# Nanobody variants against bacterial ApaG

The nanobody in this study covers a surface of the bacterial protein ApaG made of β-strands and their neighbouring loops. The surface offers hydrophobic side chains for packing, backbone groups for hydrogen bonding and several charged residues.

Target sequence: MSNTLTRGVRIIAEPRFVPEQSDPDSGLFVFGYHIIIRNEGETPVQLRSRHWIITNGEGAVEEVRGPGVVGYQPIIAPGESFQYVSGCPLDTPVGTLHGSFQMVEAQGNAFDARIAPFRLMVPNILQ

Starting nanobody: QVQLVETGGGLVQPGGSLRLSCAASGFTFSLSDFGWARQVPGKGLEWVSYISLIGATYYQSSVKGRFTISRDNAKSTVYLQMNSLKPEDTAVYYCARLPENGGGGSDDKSKTYWGQGTQVTVSS

Backbone model:
């Protein structure tokens, strides 16, 4: 779980393992993550793009950049939130995800809303 | 090479239904996100629906409740079930593989791949 505040924009990331999409015998581990973006500031903000940094359990790093999230560039009014769920496939049972959203304030000022690192991990239920 | 081939378009009366299919190849289908977009005559391209690799779905407000996006990973196919069709749904519909956190292997994960499109015409 991750919870970060940047210039009034709060990002909460809640990971989970997705066993129904995973295949451990072939080295495929799929994680879902629920993102909550809350505008705790005083002016509207718009999410323009995303940047994800994905590190697997062997230290291999992958970066993903793209416009918006799940097909949207939401405008989030003060006191409102935008939420979505997406997935992250890994080739190891453990890894990390972090990054930023490229935000624009109503006045046109751009900034990165940080997403602090959170762990992607297969539950250790059969130790 | 990445390929997306749409089928299922055609002429249908208002209130009718169509099911679009998008057959995908050249990448790991189960690890990709997909969407449908449409080009209405005289307008730009607009997103219609989106489905993530874990099955989360999203819809444009004008189609929500009438259209359903789905995927069949075993058949490497994305579907768009379109019910209660209206004349304003007339468009060329495109399937897309999207640059979210999808795709395995060495593909360019920042790139959207598009099909050739299929025409949907809603008219009496």
């Amino acid at each position: 779980m991750s919870n970060t505040l940047t210039r009034g924009v709060r990002i909460i990331a809640e990971p989970r393992f997705v066993p129904e999409q995973s295949d451990p015998d072939s080295g495929l581990f799929v994680f879902g993550y629920h993102i909550i973006i809350r505008n705790e500031g005083e002016t509207p903000v718009q999410l323009r793009s995303r940047h994800w940094i994905i590190t697997n359990g062997e230290g291999a790093v992958e970066e993903v950049r793209g416009p918006g999230v799940v097909g949207y560039q939401p405008i989030i009014a003060p006191g409102e939130s935008f939420q979505y769920v997406s997935g992250c496939p890994l080739d190891t049972p453990v890894g990390t995800l972090h990054g930023s959203f490229q935000m624009v304030e109503a006045q046109g000022n751009a900034f990165d809303a940080r997403i602090a690192p959170f762990r992607l991990m297969v539950p250790n239920i059969l130790q | 090479q990445v390929q997306l081939v749409e089928t299922g378009g055609g002429l249908v009366q208002p209130g009718g239904s169509l099911r679009l299919s998008c057959a995908a190849s050249g990448f790991t289908f189960s690890l990709s996100d997909f969407g449908w977009a449409r080009q209405v005559p005289g307008k730009g391209l607009e997103w219609v629906s989106y489905i993530s690799l874990i099955g989360a779905t999203y819809y444009q407000s004008s189609v929500k409740g009438r259209f359903t996006i789905s995927r069949d990973n075993a058949k490497s196919t994305v579907y768009l079930q379109m019910n209660s069709l209206k004349p304003e749904d007339t468009a060329v519909y495109y399937c897309a593989r999207l640059p979210e956190n999808g795709g395995g292997g060495s593909d360019d994960k920042s790139k959207t791949y598009w099909g050739q499109g299929t025409q949907v015409t809603v008219s009496s």

All structures and binding changes here are computed predictions, not laboratory measurements. Residues are numbered sequentially along each chain, without an antibody numbering scheme.

At the start, the binder's CDR2 loop lies against target V70 and Y84 through G87, while E100 and K109 of CDR3 form salt bridges with target R50 and E62, respectively. Each mutant is built from and compared with the best design so far, called the template.

## S52Y/S110G

S52Y/S110G is predicted to hurt binding greatly. In the template, S52 only grazes target V85, and S110 grazes target R65. The mutant cannot be placed reliably on ApaG, so its contacts are unknown. Tyrosine may be too bulky at position 52, or glycine may loosen CDR3.

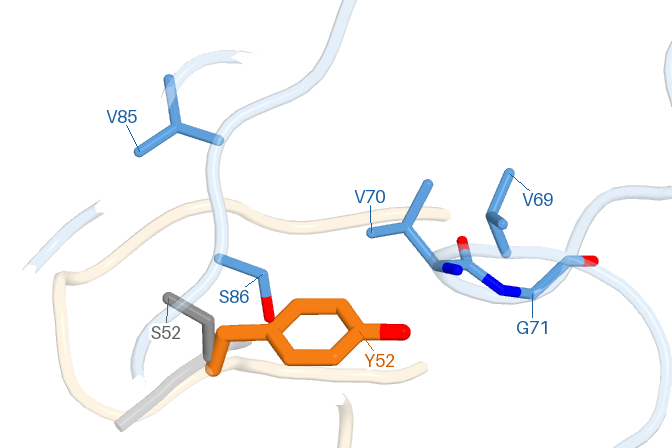
S52Y near target V70, V85 and S86, with the old side chain gray, the new one orange and target residues blue. Throughout, dashed lines are the polar contacts of just the one model drawn; some don't hold up in repeat predictions, and the text doesn't count them.

## D33T/L53S

Once D33T/L53S is in the sequence, predicted affinity is lower. Binder L53 rests on target G87 and P89 in the template, while D33 just reaches target S86. No dependable model of the mutant complex emerges, but serine plausibly supplies too little hydrophobic surface to replace leucine.

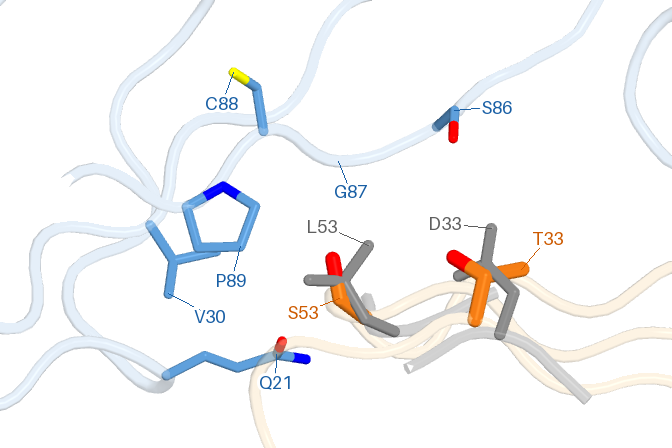
L53S and D33T near target Q21, S86, G87 and P89.

## A56I/Y58M

Next to the template, the A56I/Y58M mutant is expected to bind worse. Binder A56 has little contact to lose, but Y58 lies against target V70 and Y84 and hydrogen-bonds to the V85 backbone. Methionine lacks both ring and hydroxyl, a possible explanation, although the mutant's placement is uncertain.

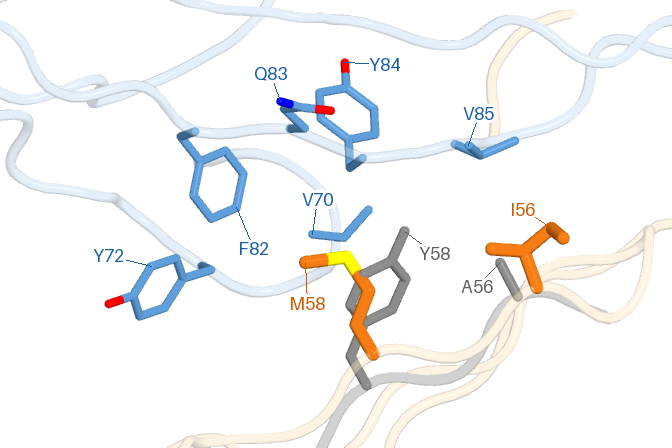
Y58M and A56I near target V70, Y84 and V85.

## I54N/E100Y

In the prediction, I54N/E100Y seems to hurt binding severely, leaving no reliable complex. Binder I54 originally covers target V18, V85 and S86, and E100 pairs with target R50. The mutant gives up a hydrophobic side chain and a complementary charge together, and either could matter.

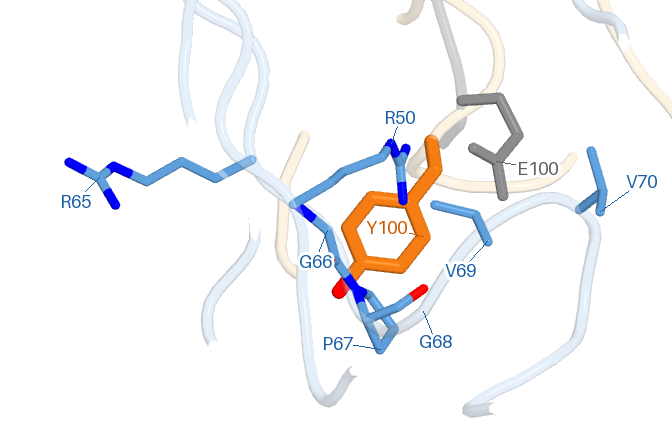
E100Y, laid onto the template's pose, near target R50, V69 and V70.

## S52Y/E100D

With S52Y/E100D, computed affinity is far lower, and the binding geometry is unresolved. Aspartate keeps the charge that pairs with target R50 but shortens its reach. Both mutants carrying S52Y fare badly, which casts suspicion on a large ring beside target V85 without isolating it.

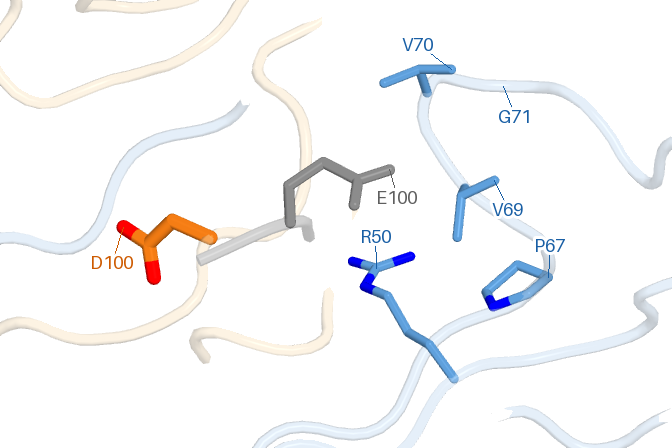
E100D near target R50, V69 and V70.

## Y50F/L53N/Y58V

The Y50F/L53N/Y58V mutant is predicted to bind far worse than the template. Beforehand, binder Y50 and Y58 both touch target V70, and L53 touches target G87 and P89. The new contacts cannot be assigned, but a polar residue at 53 and a small one at 58 may undermine CDR2 packing.

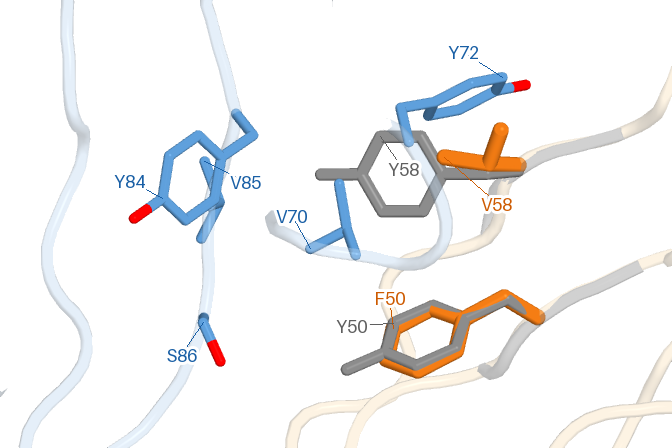
Y58V and Y50F, laid onto the template's pose, near target V70, Y84 and V85.

## E100D/G104L/G105R

E100D/G104L/G105R is predicted to help binding. Neither glycine has a steady contact, whereas L104 lies against target P89, L90 and D91, and R105 reaches target E62. Binder G103 also gains a backbone-to-backbone hydrogen bond with target P89.

D100 gives up the salt bridge to target R50 and only brushes V64, so the added CDR3 contacts appear to outweigh that loss. This mutant becomes the template.

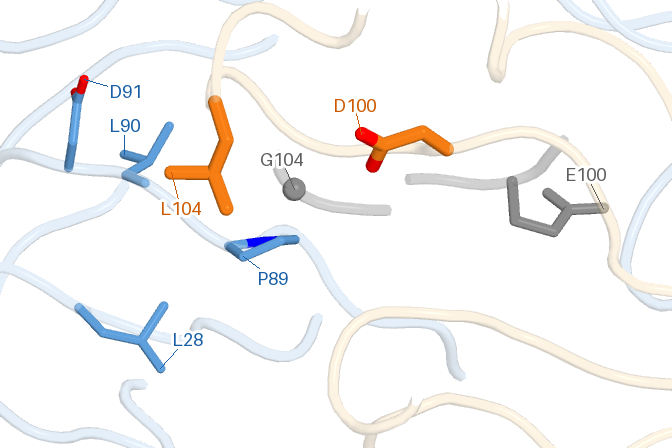
G104L and E100D, with the old binder laid onto the new pose and target L28, P89, L90 and D91 drawn.

## L53Q/G103H/L104Y

Once L53Q/G103H/L104Y is introduced, expected affinity is lower. Q53 keeps the packing against target G87 and P89, and H103 adds contacts that include target I54, N56 and E62. Y104 touches target L28 and P89 but leaves L90 and D91. With so much gained, the contacts do not readily explain the decline.

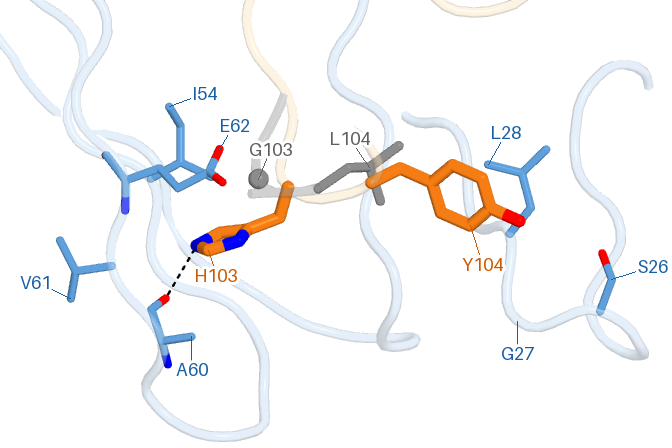
G103H and L104Y near target L28, I54, A60 and E62.

## L53H/Y58N/D100N

Relative to the template, L53H/Y58N/D100N is modelled as binding far worse, with no trustworthy placement. It removes the leucine lying on target G87 and P89, the ring lying on target V70, Y72 and Y84, and a negative charge. Lost CDR2 packing is a plausible contributor.

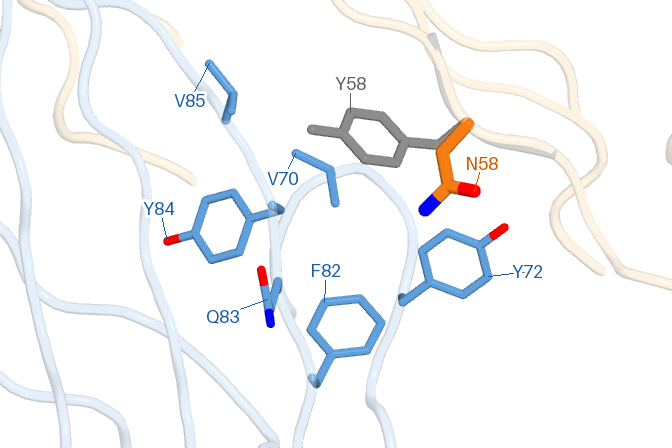
Y58N, laid onto the template's pose, near target V70, Y72 and Y84.

## Y58H/P99N

Y58H/P99N is predicted to help binding greatly. H58 lies against target Y72 and F82, giving up tyrosine's contacts with V70, Y84 and V85. Where P99 hardly reaches target R50, N99 makes a backbone hydrogen bond to it. Binder D33 gains a hydrogen bond to target S86, and framework W47 engages target G71 and Y72, while binder Y59 and G103 lose their backbone bonds.

Removing proline may free CDR3 to settle, and histidine retains a flat ring, but their effects cannot be separated. Both replacements pass into the template.

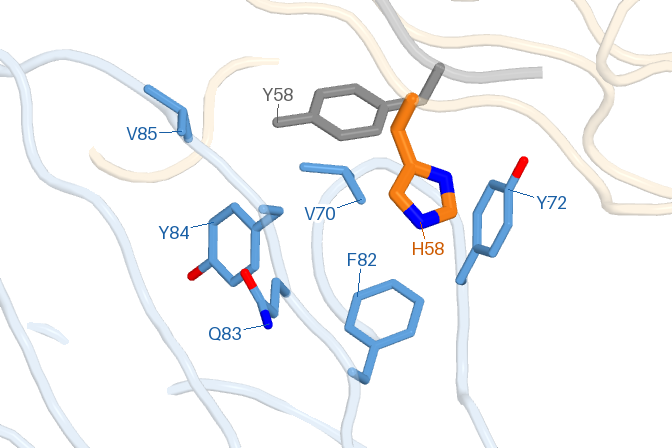
Y58H near target V70, Y72, F82 and Y84.

## L53G/H58Y/Y59R

With L53G/H58Y/Y59R in the sequence, predicted affinity is far lower. Y58 returns to target V70 and Y84, and R59 makes a backbone bond to target Y72. G53 keeps a backbone bond to target Q21 but has no side chain to cover G87 and P89. That gap may contribute, as may the lost bonds from CDR3 to target P89 and R65.

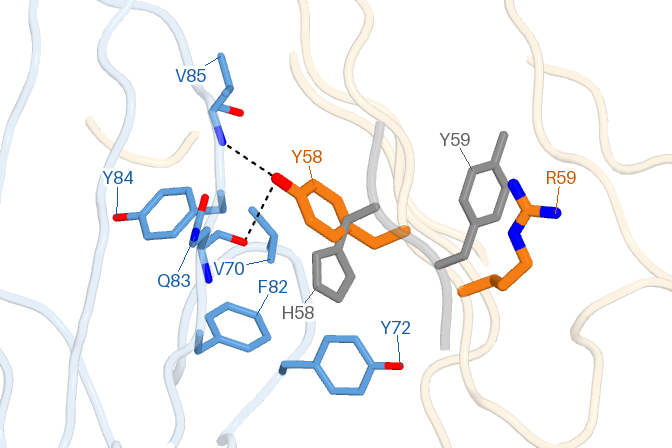
H58Y and Y59R near target V70, Y72, Q83 and Y84.

## L98T/S110N

Next to the template, the L98T/S110N mutant is expected to bind better. N110 keeps serine's hydrogen bond to the target R65 backbone and adds packing against V64. L98 only skims target V70 and G71, and T98 makes no lasting contact.

Elsewhere, binder H58 gains target Y84 and the V85 backbone, while binder W47 and Y50 lose hydrogen bonds. The benefit may come from asparagine's longer reach or from this wider adjustment. The mutant becomes the template.

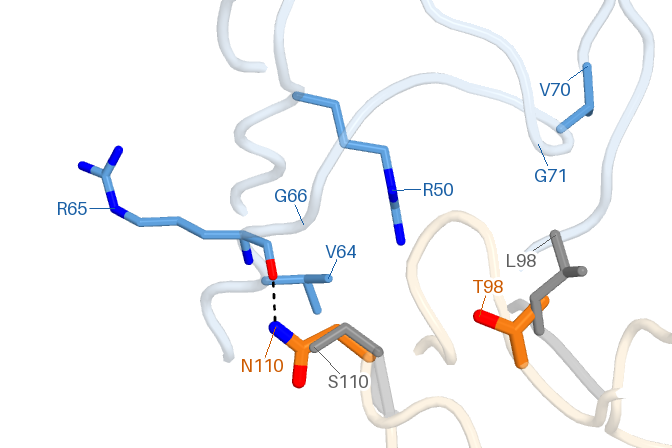
S110N and L98T near target V64, R65, V70 and G71.

## L31E/L104M/K109V

L31E/L104M/K109V seems to hurt modelled binding. E31 retains target L28 but loses P89, and V109 lacks lysine's contact with target E62. M104 touches more of the target than leucine does, apparently without compensating. The binder also becomes more negative, which may suit the acidic target E62 and D91 poorly.

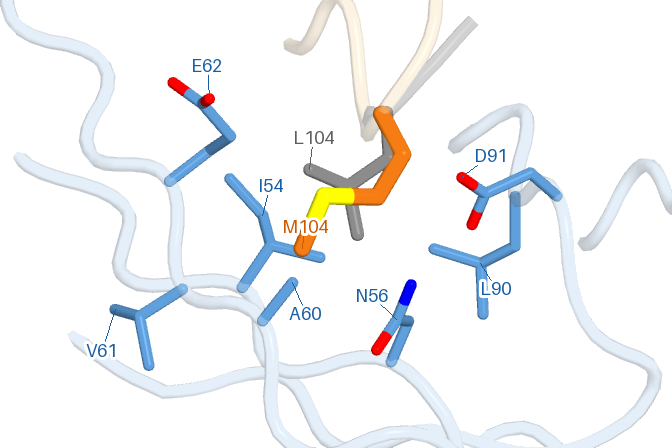
L104M near target I54, N56, E62 and L90.

## Y50R/D100F

Once Y50R/D100F is present, computed affinity is far lower, and the mutant has no well-defined position. In the current template, D100 forms a salt bridge with target R50 and hydrogen bonds with target Y33, W52 and Y84. A phenylalanine side chain can supply none of these. Y50R also puts a charge where tyrosine meets the hydrophobic target V70, so either replacement could be responsible.

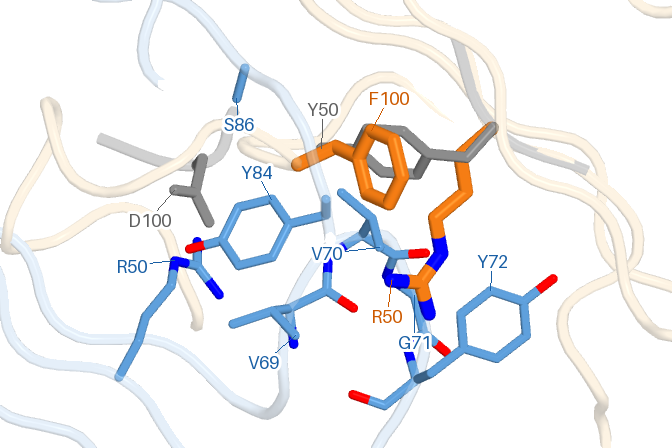
D100F and Y50R, laid onto the template's pose, near target R50, V70 and Y84.

## D33K/L53E

The D33K/L53E mutant is predicted to bind far worse than the template. Binder D33 hydrogen-bonds to target S86, and L53 covers target G87 and P89. Reversing one charge and introducing another beside proline probably disturbs this patch, though the mutant's structure is too uncertain to show it.

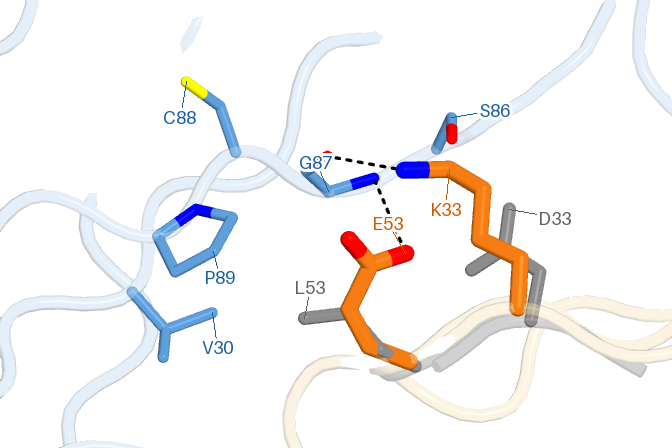
L53E and D33K near target V30, S86, G87 and P89.

## D100E/N101F/R105S

D100E/N101F/R105S is expected to hurt binding greatly. E100 keeps the salt bridge to target R50 but loses the hydrogen bonds to Y33, W52 and Y84, suggesting that length matters as well as charge. F101 preserves asparagine's packing but not its bond to target Y33. S105 abandons arginine's contacts with target G27, L28 and P89 through D91.

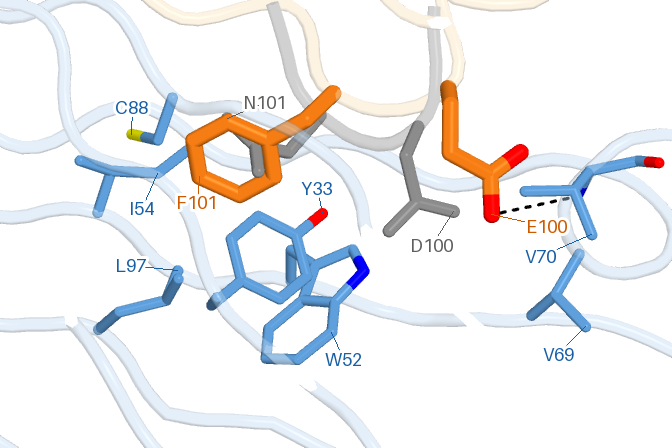
D100E and N101F near target Y33, W52, I54 and C88.

## N101W/K109Y

With N101W/K109Y, predicted affinity falls sharply. N101 sits against target Y33, W52, I54 and C88, whereas W101 leaves the aromatic pair for target G87 and P89. Y109 loses target E62. Binder L104 and R105 also lose their contacts with target P89, suggesting that the bulky rings displace CDR3.

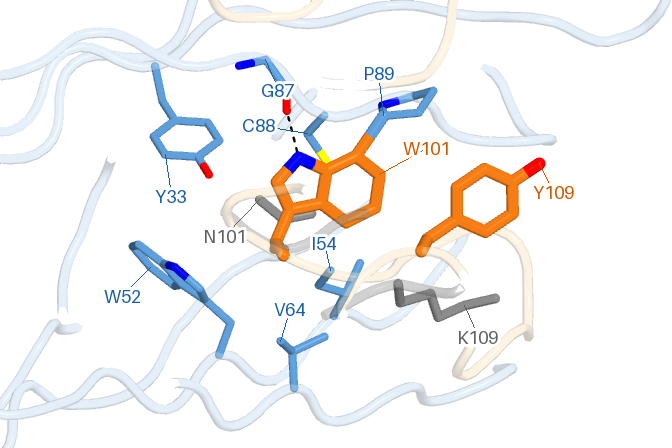
N101W and K109Y near target Y33, W52, C88 and P89.

## Y50I/L53T

Beside the template, Y50I/L53T is modelled as binding far worse. I50 still touches target V70, but T53 loses leucine's hold on target G87 and P89 and only grazes Q21 and V30. Binder S52 also loses target S86. Threonine may be too short here, although the missing ring at 50 could contribute.

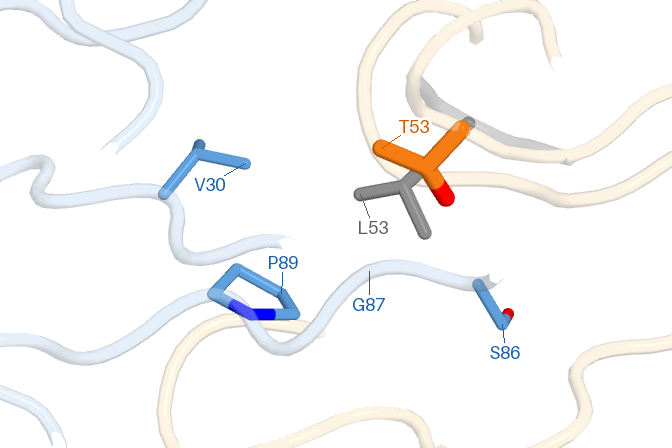
L53T near target V30, S86, G87 and P89.

## The resulting design

The best design is the template established by L98T/S110N. It carries Y58H/L98T/P99N/E100D/G104L/G105R/S110N and is predicted to bind far better than the start, with a confidently modelled interface.

Final sequence: QVQLVETGGGLVQPGGSLRLSCAASGFTFSLSDFGWARQVPGKGLEWVSYISLIGATHYQSSVKGRFTISRDNAKSTVYLQMNSLKPEDTAVYYCARTNDNGGLRSDDKNKTYWGQGTQVTVSS

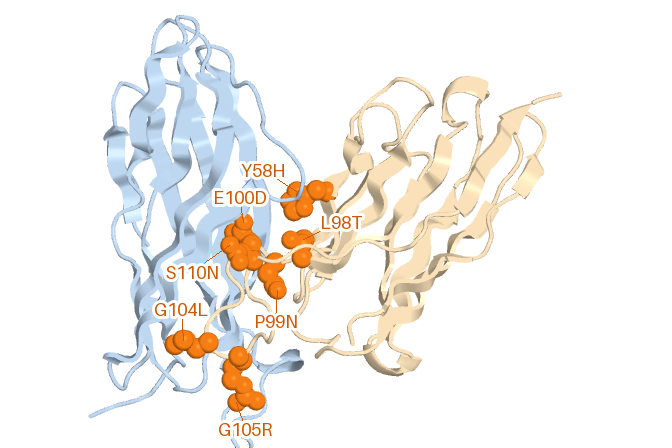
The whole final complex, with ApaG pale blue, the binder pale orange and side chains that differ from the start as orange spheres.

## What the predictions favor against ApaG

Every mutant combines replacements, so preferences at individual positions are inferences.

In CDR2, the predictions favor leucine at 53 against target G87 and P89; every mutant with a smaller, polar or charged residue there fares worse. Binder Y50 and I54 cover target V70 and V85, respectively. Position 58 appears to suit a ring that can hydrogen-bond, with histidine in the best design. In CDR1, L31 supplies packing and D33 bonds to target S86.

In CDR3, they favor compact polar residues at 99 through 101. D100 pairs with target R50 and bonds to the nearby aromatic side chains, flanked by N99 and N101. Further along, hydrophobic L104 and long, basic R105 engage the target loop around P89 and L90, K109 meets target E62, and N110 bonds to the target R65 backbone.

The predictions argue against bulky rings at binder positions 52, 100 and 101, against acidic residues at 31 and 53, and against removing the lysine at 109. Additional contacts alone do not ensure better predicted binding: the favored design combines its CDR3 contacts with intact CDR2 packing.